Q: The target is a RelE/StbE family addiction module toxin from Sporomusaceae, possibly one domain of it: MSWKVKLSDQVVKQLKKIDPVAREMLLTYLEQRIEGSADPRRYGEPLKGNLSGYWRYRIGQYRLLCEIEDIEDNEVTVYVIAIGHRREIYYR

The starting nanobody, numbered sequentially: EVQLVESGGGLVQTGDSLRLSCAASGSSSEFVNMAWFRQAPGKQRELVARVLINGNTKYADFAKVRFTISRDTAKQTVYLQMSSLRPEDTAVYYCAVSDMSGDYWGQGTQVTVSS

A model of the two together, with the target as the first chain:
């Protein structure tokens, strides 16, 4: 029993701009820790405030904003909405 | 520091349209959520609409037909187009933006709709 991960077009574009080593790290995390787990909420943390209902994963210096949706009774999808950086570390 | 500049509020008549704007600056990263809330006298603050960086929108029931939220990501600006305004739309309208670190709120702009 595994969960499905989907990437928005925006995230795909972001991944193309990220350093190839970091990109591989992010993709490996998605495959192993999210799609390969019995519960995608086992890692990461829920967001609060105006982003309540969304989920954030921390992967090295990167952050993933995700939406976890129950589309059908037995189907759950993790949508990766955005990739963020720990402040301006990403721009050196 | 994140700074929000709201504009477009004012006094209008029933049936008029208004466009609210809120420009955000001061974050090193993109804002992932931009939203409008409102608070009428004697009521709790309530969501009007929100738009995520991927374009996904949500509207409160009262706003679905008459209001349209949009954003210009390059300008980091969120808009609320309000049409067919009614006296019950009278409220202070607040811009809110979010990055992955937290939420930031504007000071609010008064919208008053007279009969």
């Amino acid at each position: 029993m595994s969960w499905k991960v989907k990437l928005s077009d925006q995230v795909v574009k972001q991944l193309k701009k990220i350093d190839p080593v970091a990109r591989e790290m992010l993709l490996t995390y998605l495959e192993q820790r999210i799609e390969g787990s019995a519960d995608p909420r086992r890692y990461g943390e829920p967001l609060k405030g105006n982003l309540s209902g969304y989920w954030r994963y921390r992967i090295g210096q990167y952050r993933l904003l995700c939406e976890i949706e129950d589309i059908e009774d037995n189907e759950v999808t993790v949508y990766v909405i955005a990739i963020g950086h720990r402040r301006e570390i990403y721009y050196r | 520091e994140v700074q929000l500049v709201e504009s477009g509020g004012g006094l209008v008549q029933t049936g008029d349209s208004l466009r609210l704007s809120c420009a955000a600056s001061g974050s090193s990263s993109e804002f992932v959520n931009m939203a409008w809330f409102r608070q009428a006298p004697g009521k709790q603050r309530e969501l009007v609409a929100r738009v995520l960086i991927n374009g996904n929108t949500k509207y409160a029931d009262f706003a679905k037909v008459r209001f349209t939220i949009s954003r210009d990501t390059a300008k980091q600006t969120v808009y609320l187009q309000m049409s067919s305004l009614r006296p019950e739309d009278t409220a202070v309208y607040y811009c809110a933006v979010s990055d992955m670190s937290g939420d930031y709120w504007g000071q609010g702009t008064q919208v008053t709709v007279s009969s």

A: All structures and outcomes here are computed, so they are plausible estimates rather than measurements.

Q: What does glutamate in place of the binder's Ser29, in CDR1, do?

A: This mutant outperforms the start in silico, and the mutation stays. Serine has no steady contact, whereas the longer, negatively charged glutamate forms a salt bridge with target Arg63. The binder's Ser101 also gains a hydrogen bond to that arginine.

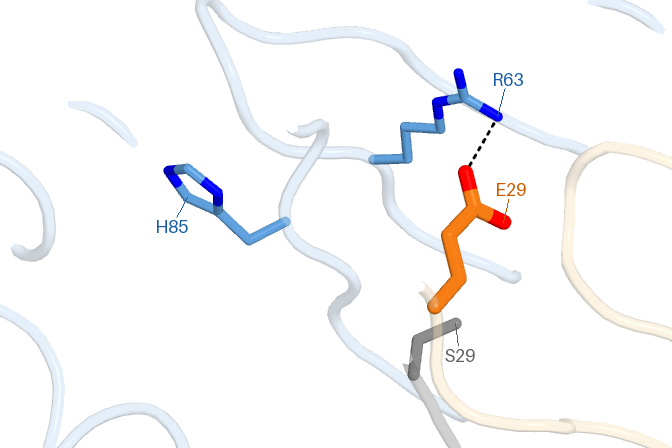
Glutamate in place of Ser29 near Arg63 and His85, with the old side chain gray, the new one orange and target residues blue. These views use one predicted model apiece and draw its polar contacts as dashes; the text goes by what most predictions agree on, which may be fewer bonds.

Q: And glutamate in place of Asn54 in CDR2, with leucine in place of Met100 and glutamate in place of Ser101 in CDR3?

A: The mutant is predicted to bind more tightly than the best design so far, and all three carry forward. Glu54 keeps asparagine's contact with target Ile81 and adds Ser8. Leu100 retains the backbone hydrogen bond to target Arg56 and rests against Arg63 and Leu65, but loses Leu64 and Ala82. Glu101 turns the hydrogen bond with Arg63 into a salt bridge. That charge pairing plausibly helps, though no mutation is isolated.

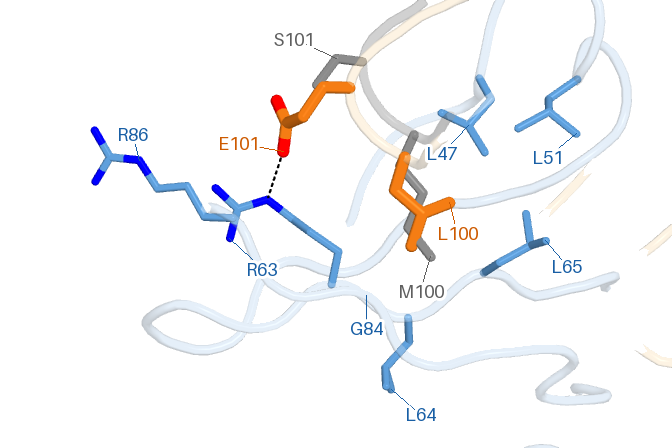
Leucine in place of Met100 and glutamate in place of Ser101, near target Arg63, Leu65 and Arg86.

Q: What about aspartate in place of Glu30 and tryptophan in place of Asn33, both in CDR1?

A: Together they underperform in silico and are dropped. Glu30 only grazes target Gln10, and the shorter aspartate has no steady partner. Tryptophan trades asparagine's contact with target Leu51 for Leu47, Tyr54 and Leu65. The binder shifts, and its Arg50 loses a hydrogen bond to Tyr54, so fitting the large ring here may cost more than it gains.

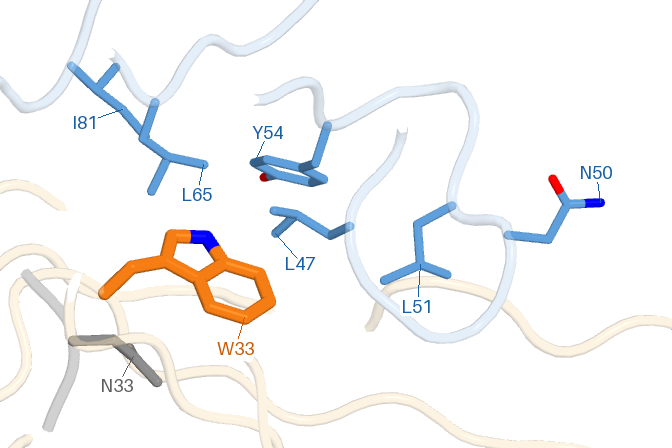
Tryptophan in place of Asn33, near target Leu47, Leu51, Tyr54 and Leu65.

Q: How does lysine in place of Ser98, in CDR3, fare?

A: Predicted binding is much weaker, so serine stays. It lies against target Leu51, and the mutant has no reliable placement on the target. A long, positively charged side chain may fit poorly beside that leucine.

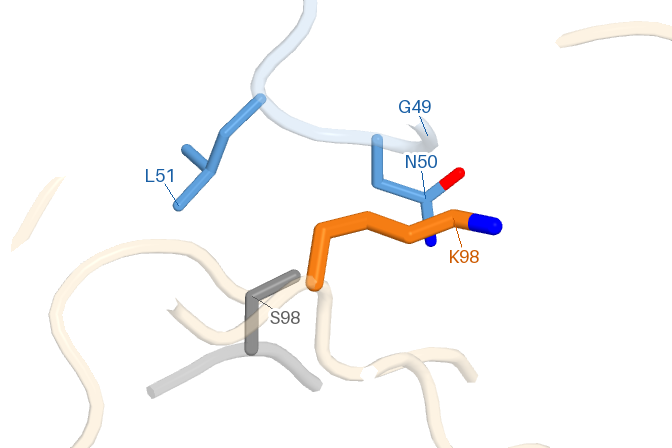
Lysine in place of Ser98, overlaid on the earlier pose near target Gly49, Asn50 and Leu51.

Q: Suppose arginine goes in place of Ser28, leucine in place of Asp99 and tyrosine in place of Glu101?

A: That mutant underperforms badly in silico and is discarded. Ser28 has no steady contact, Asp99 just brushes target Leu51, and Glu101 pairs with Arg63. No dependable pose emerges afterwards. Removing acids and adding a positive charge probably suits this arginine-rich surface poorly, but the effects cannot be separated.

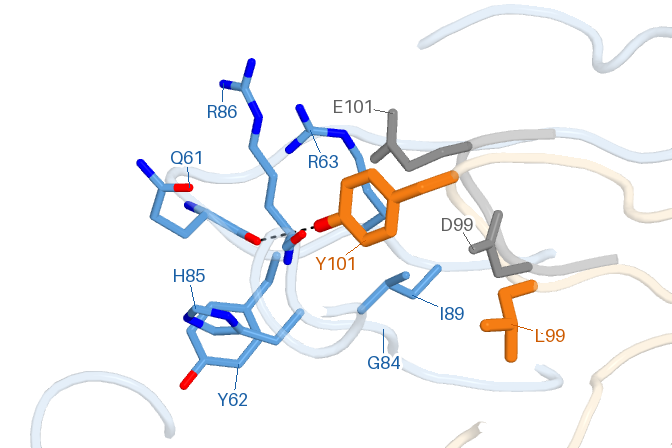
Tyrosine in place of Glu101 and leucine in place of Asp99, with target Arg63, His85 and Arg86.

Q: What comes of arginine in place of Asn56, in CDR2?

A: Predicted binding is about the same, so it is not adopted. Asparagine has no steady partner, while arginine reaches target Glu67 for a salt bridge. The cost of stripping water from both charges may offset their attraction.

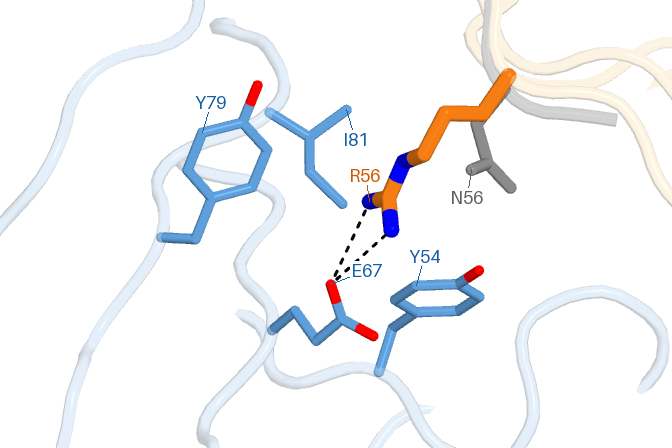
Arginine in place of Asn56, near target Tyr54, Glu67 and Ile81.

Q: And arginine in place of Asn56 with threonine in place of Ser28?

A: The pair performs comparably in silico, and the best design so far stands. The Glu67 salt bridge appears again, while neither serine nor threonine at binder position 28 engages the target steadily.

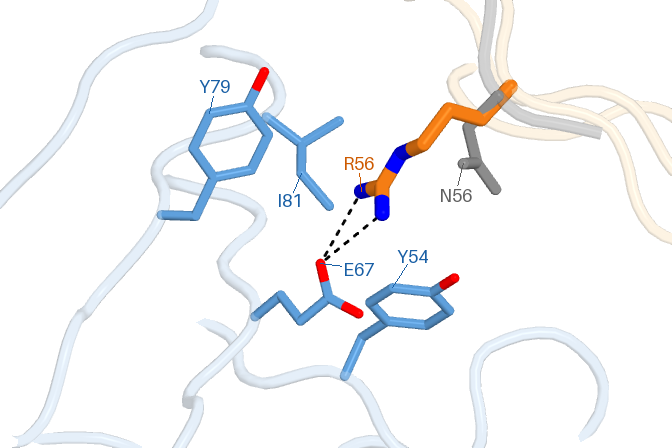
Arginine in place of Asn56 in this double mutant, near target Glu67 and Tyr79.

Q: What happens with asparagine in place of Leu52, in CDR2?

A: It is predicted to bind far more weakly, so leucine remains. Leucine sits against target Tyr54 and Ile81. Asparagine instead hydrogen bonds to Tyr54 and Glu67, and the binder's Arg50 loses its bond to Tyr54. The new polar contacts apparently cannot replace hydrophobic packing on this patch.

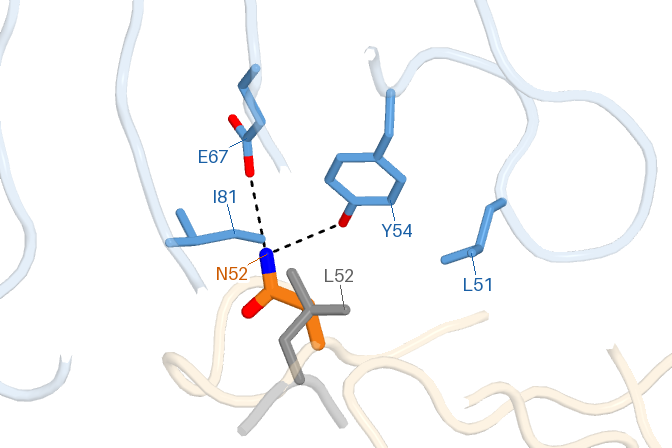
Asparagine in place of Leu52, near target Tyr54, Glu67 and Ile81.

Q: How about threonine in place of Ser28 with tryptophan in place of Asn33?

A: This combination underperforms by a wide margin in silico and is set aside. Position 28 still makes no steady contact. Trp33 again leaves target Leu51 for Leu47, Tyr54 and Leu65, and the binder shifts. Its Arg50 exchanges the bond to Tyr54 for a salt bridge with Glu67. The recurring rearrangement suggests that the ring is awkwardly accommodated in this setting.

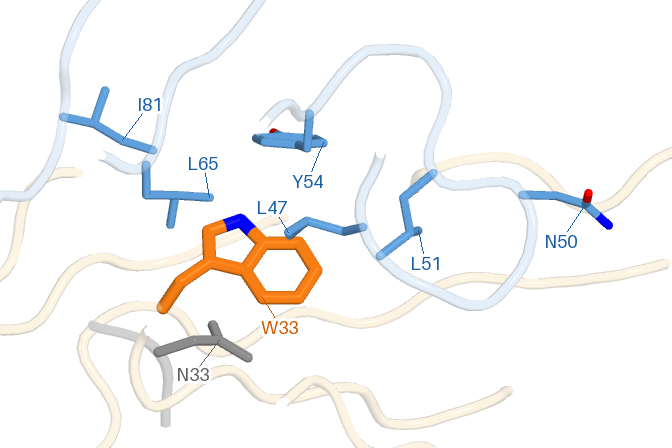
Tryptophan in place of Asn33, among target Leu47, Tyr54 and Leu65.

Q: And asparagine in place of Asp103, in CDR3?

A: Much weaker binding is predicted, and aspartate is kept. It touches target Asn50 and hydrogen bonds to its backbone, whereas the mutant cannot be positioned with confidence. The two side chains are similar in size, so the lost charge or altered hydrogen bonding probably matters.

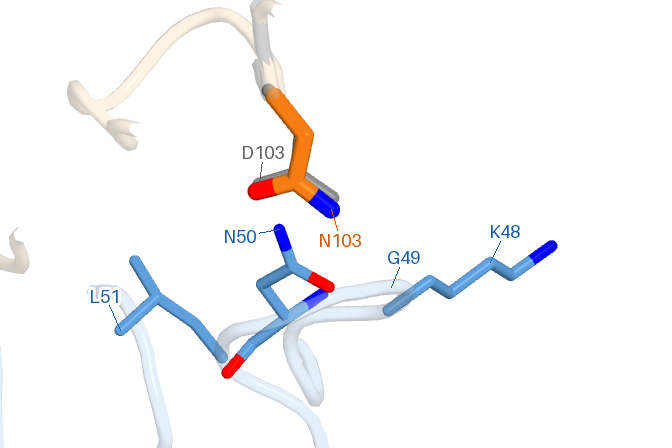
Asparagine in place of Asp103, overlaid on the earlier pose near target Lys48, Gly49 and Asn50.

Q: What about tryptophan in place of Asn33 with arginine in place of Asn56?

A: This pairing outperforms the best design so far in silico, and both mutations are kept. The pose shifts, but now Trp33 holds on to target Leu51 and adds Asn50. Binder Arg56, replacing a residue without steady contacts, forms the Glu67 salt bridge, hydrogen bonds to Tyr54 and lies against Ile81. Binder Arg50 moves from Tyr54 to Asn50, and Leu52 from Tyr54 to Leu65. Arginine alone makes little difference, and tryptophan fares poorly with other partners, so the two seem to cooperate.

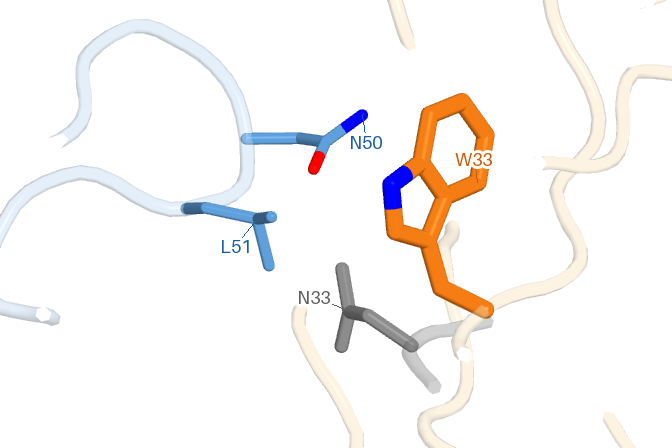
Tryptophan in place of Asn33, beside target Asn50 and Leu51.

Q: What does threonine in place of Ser28 do alone?

A: It leaves predicted binding essentially unchanged and is not retained. Neither residue has a steady target contact, so the extra methyl group presumably has nothing to pack against.

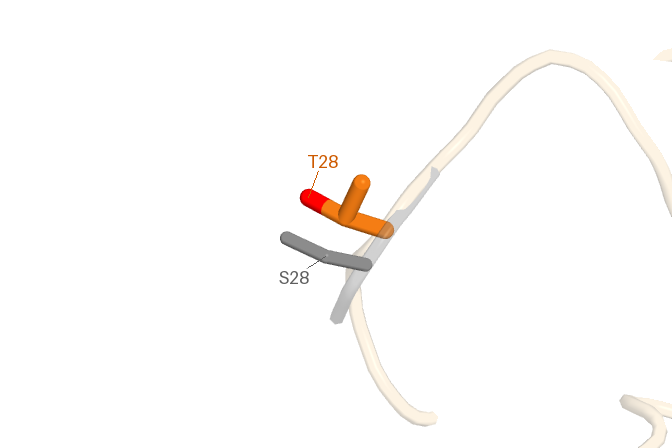
Threonine in place of Ser28, with no target residue close enough to draw.

Q: And tyrosine in place of both the binder's Glu54 and its Arg56?

A: In silico the mutant underperforms severely, so both are rejected. Glu54 touches target Gln10 and Ile81, and Arg56 engages Tyr54, Glu67 and Ile81. With tyrosines there is no trustworthy pose. They cannot supply the salt bridge and may crowd the site, though either could be responsible.

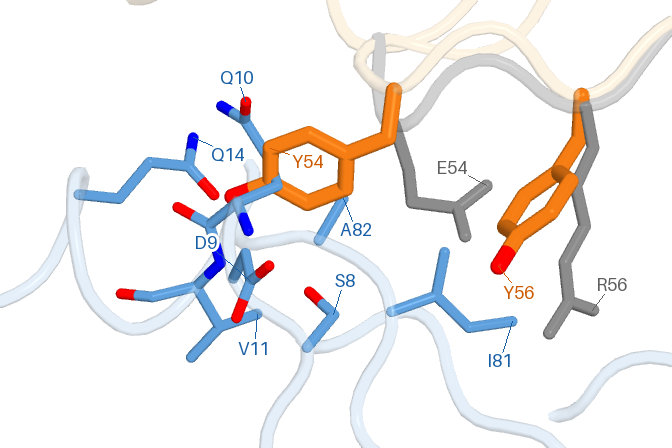
Tyrosines in place of Glu54 and Arg56, overlaid on the earlier pose near target Ser8, Gln10 and Ile81.

Q: How do threonine in place of Trp33 and serine in place of Glu101 fare?

A: The mutant is predicted to bind much more weakly, and neither is kept. Trp33 covers target Asn50 and Leu51, while Glu101 by now forms salt bridges with target Arg56, Arg58 and Arg63 and touches Arg86. Small, neutral replacements probably forfeit both packing and charge pairing, and the binder's placement becomes uncertain.

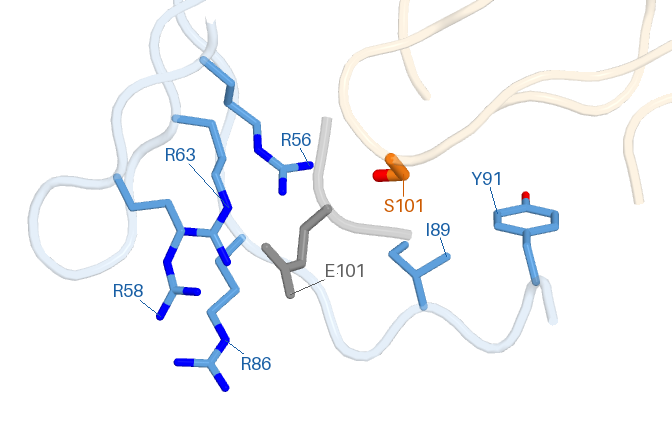
Serine in place of Glu101, near target Arg56, Arg58, Arg63 and Arg86.

Q: What of tryptophan in place of Glu30, with serine in place of Gly102 in CDR3?

A: Tighter binding is predicted, and both carry forward. Glu30 only skims target Gln10, Gln14 and Lys17. Tryptophan's broad ring settles against Gln14, Lys17, Ile18, Ile83 and His85, although binder Glu29 loses touch with His85. Position 102 has no steady contact either way, making the ring the likelier contributor, though it is not isolated.

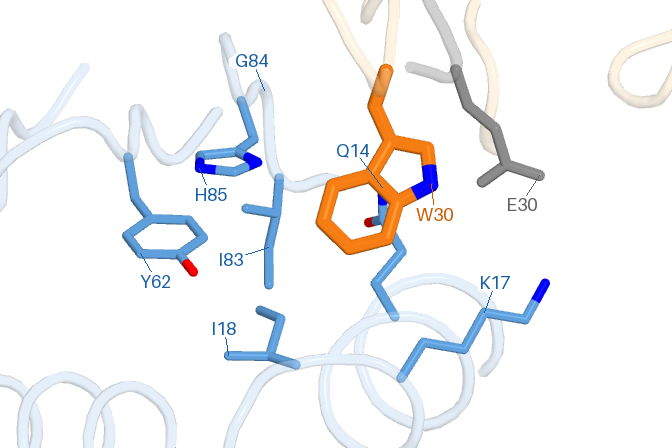
Tryptophan in place of Glu30, near target Gln14, Lys17, Ile18, Ile83 and His85.

Q: And asparagine in place of Trp30, with threonine in place of Glu54?

A: The mutant underperforms the best design so far in silico and is dropped. Asparagine keeps none of tryptophan's contacts, while threonine, like glutamate, touches target Gln10 and Ile81. Binder Arg56 also loses Ile81. The vacated patch around position 30 is the likeliest explanation, though the lost charge could contribute.

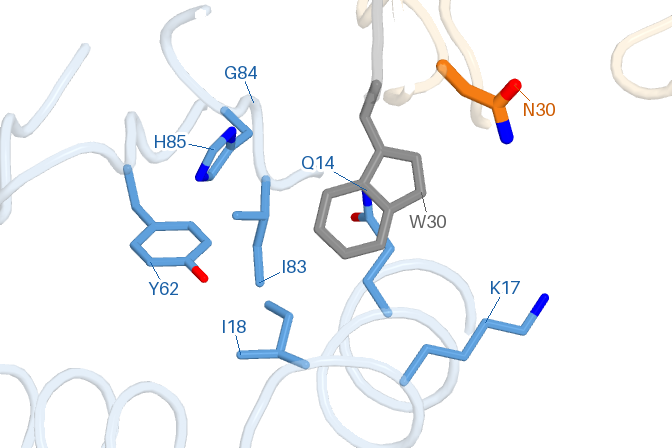
Asparagine in place of Trp30, near target Gln14, Ile18, Ile83 and His85.

Q: Which design is best overall?

A: The one carrying Glu29, Trp30, Trp33, Glu54, Arg56, Leu100, Glu101 and Ser102. It far outperforms the start in silico, with a confidently predicted interface.

Its sequence: EVQLVESGGGLVQTGDSLRLSCAASGSSEWFVWMAWFRQAPGKQRELVARVLIEGRTKYADFAKVRFTISRDTAKQTVYLQMSSLRPEDTAVYYCAVSDLESDYWGQGTQVTVSS

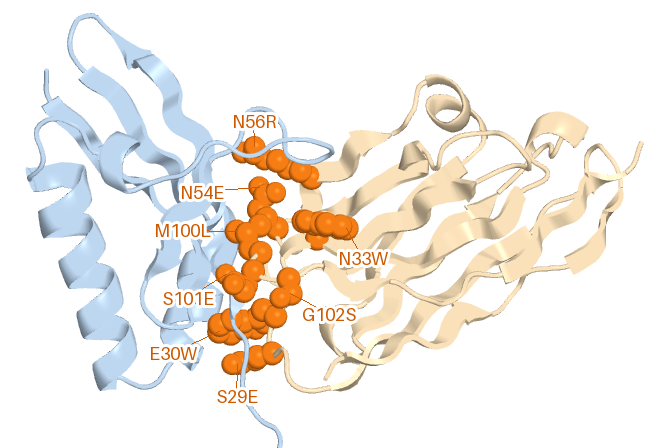
The final complex, with the target pale blue, the binder pale orange and side chains that differ from the start as orange spheres.

Q: What does this target want from a binder?

A: The predictions favor an acid at binder position 101, facing target Arg58 and Arg63. Glutamate is also favored at 29, although it ends up against Arg87 rather than paired with Arg63. They favor a large aromatic at 30 for the patch around target Ile18 and Ile83, and hydrophobic residues at 32, 52 and 100 around Leu65, with the backbone at 100 bonding to target Arg56. Tryptophan at 33, on target Leu51, is favored only alongside arginine at 56, which pairs with Glu67.

They disfavor asparagine at 52 or 103, lysine at 98, tyrosines together at 54 and 56, and combinations that remove the acid at 101 or the ring at 30. Serine and threonine look interchangeable at 28. Added hydrogen bonds or salt bridges do not guarantee tighter predicted binding, especially when they replace hydrophobic packing.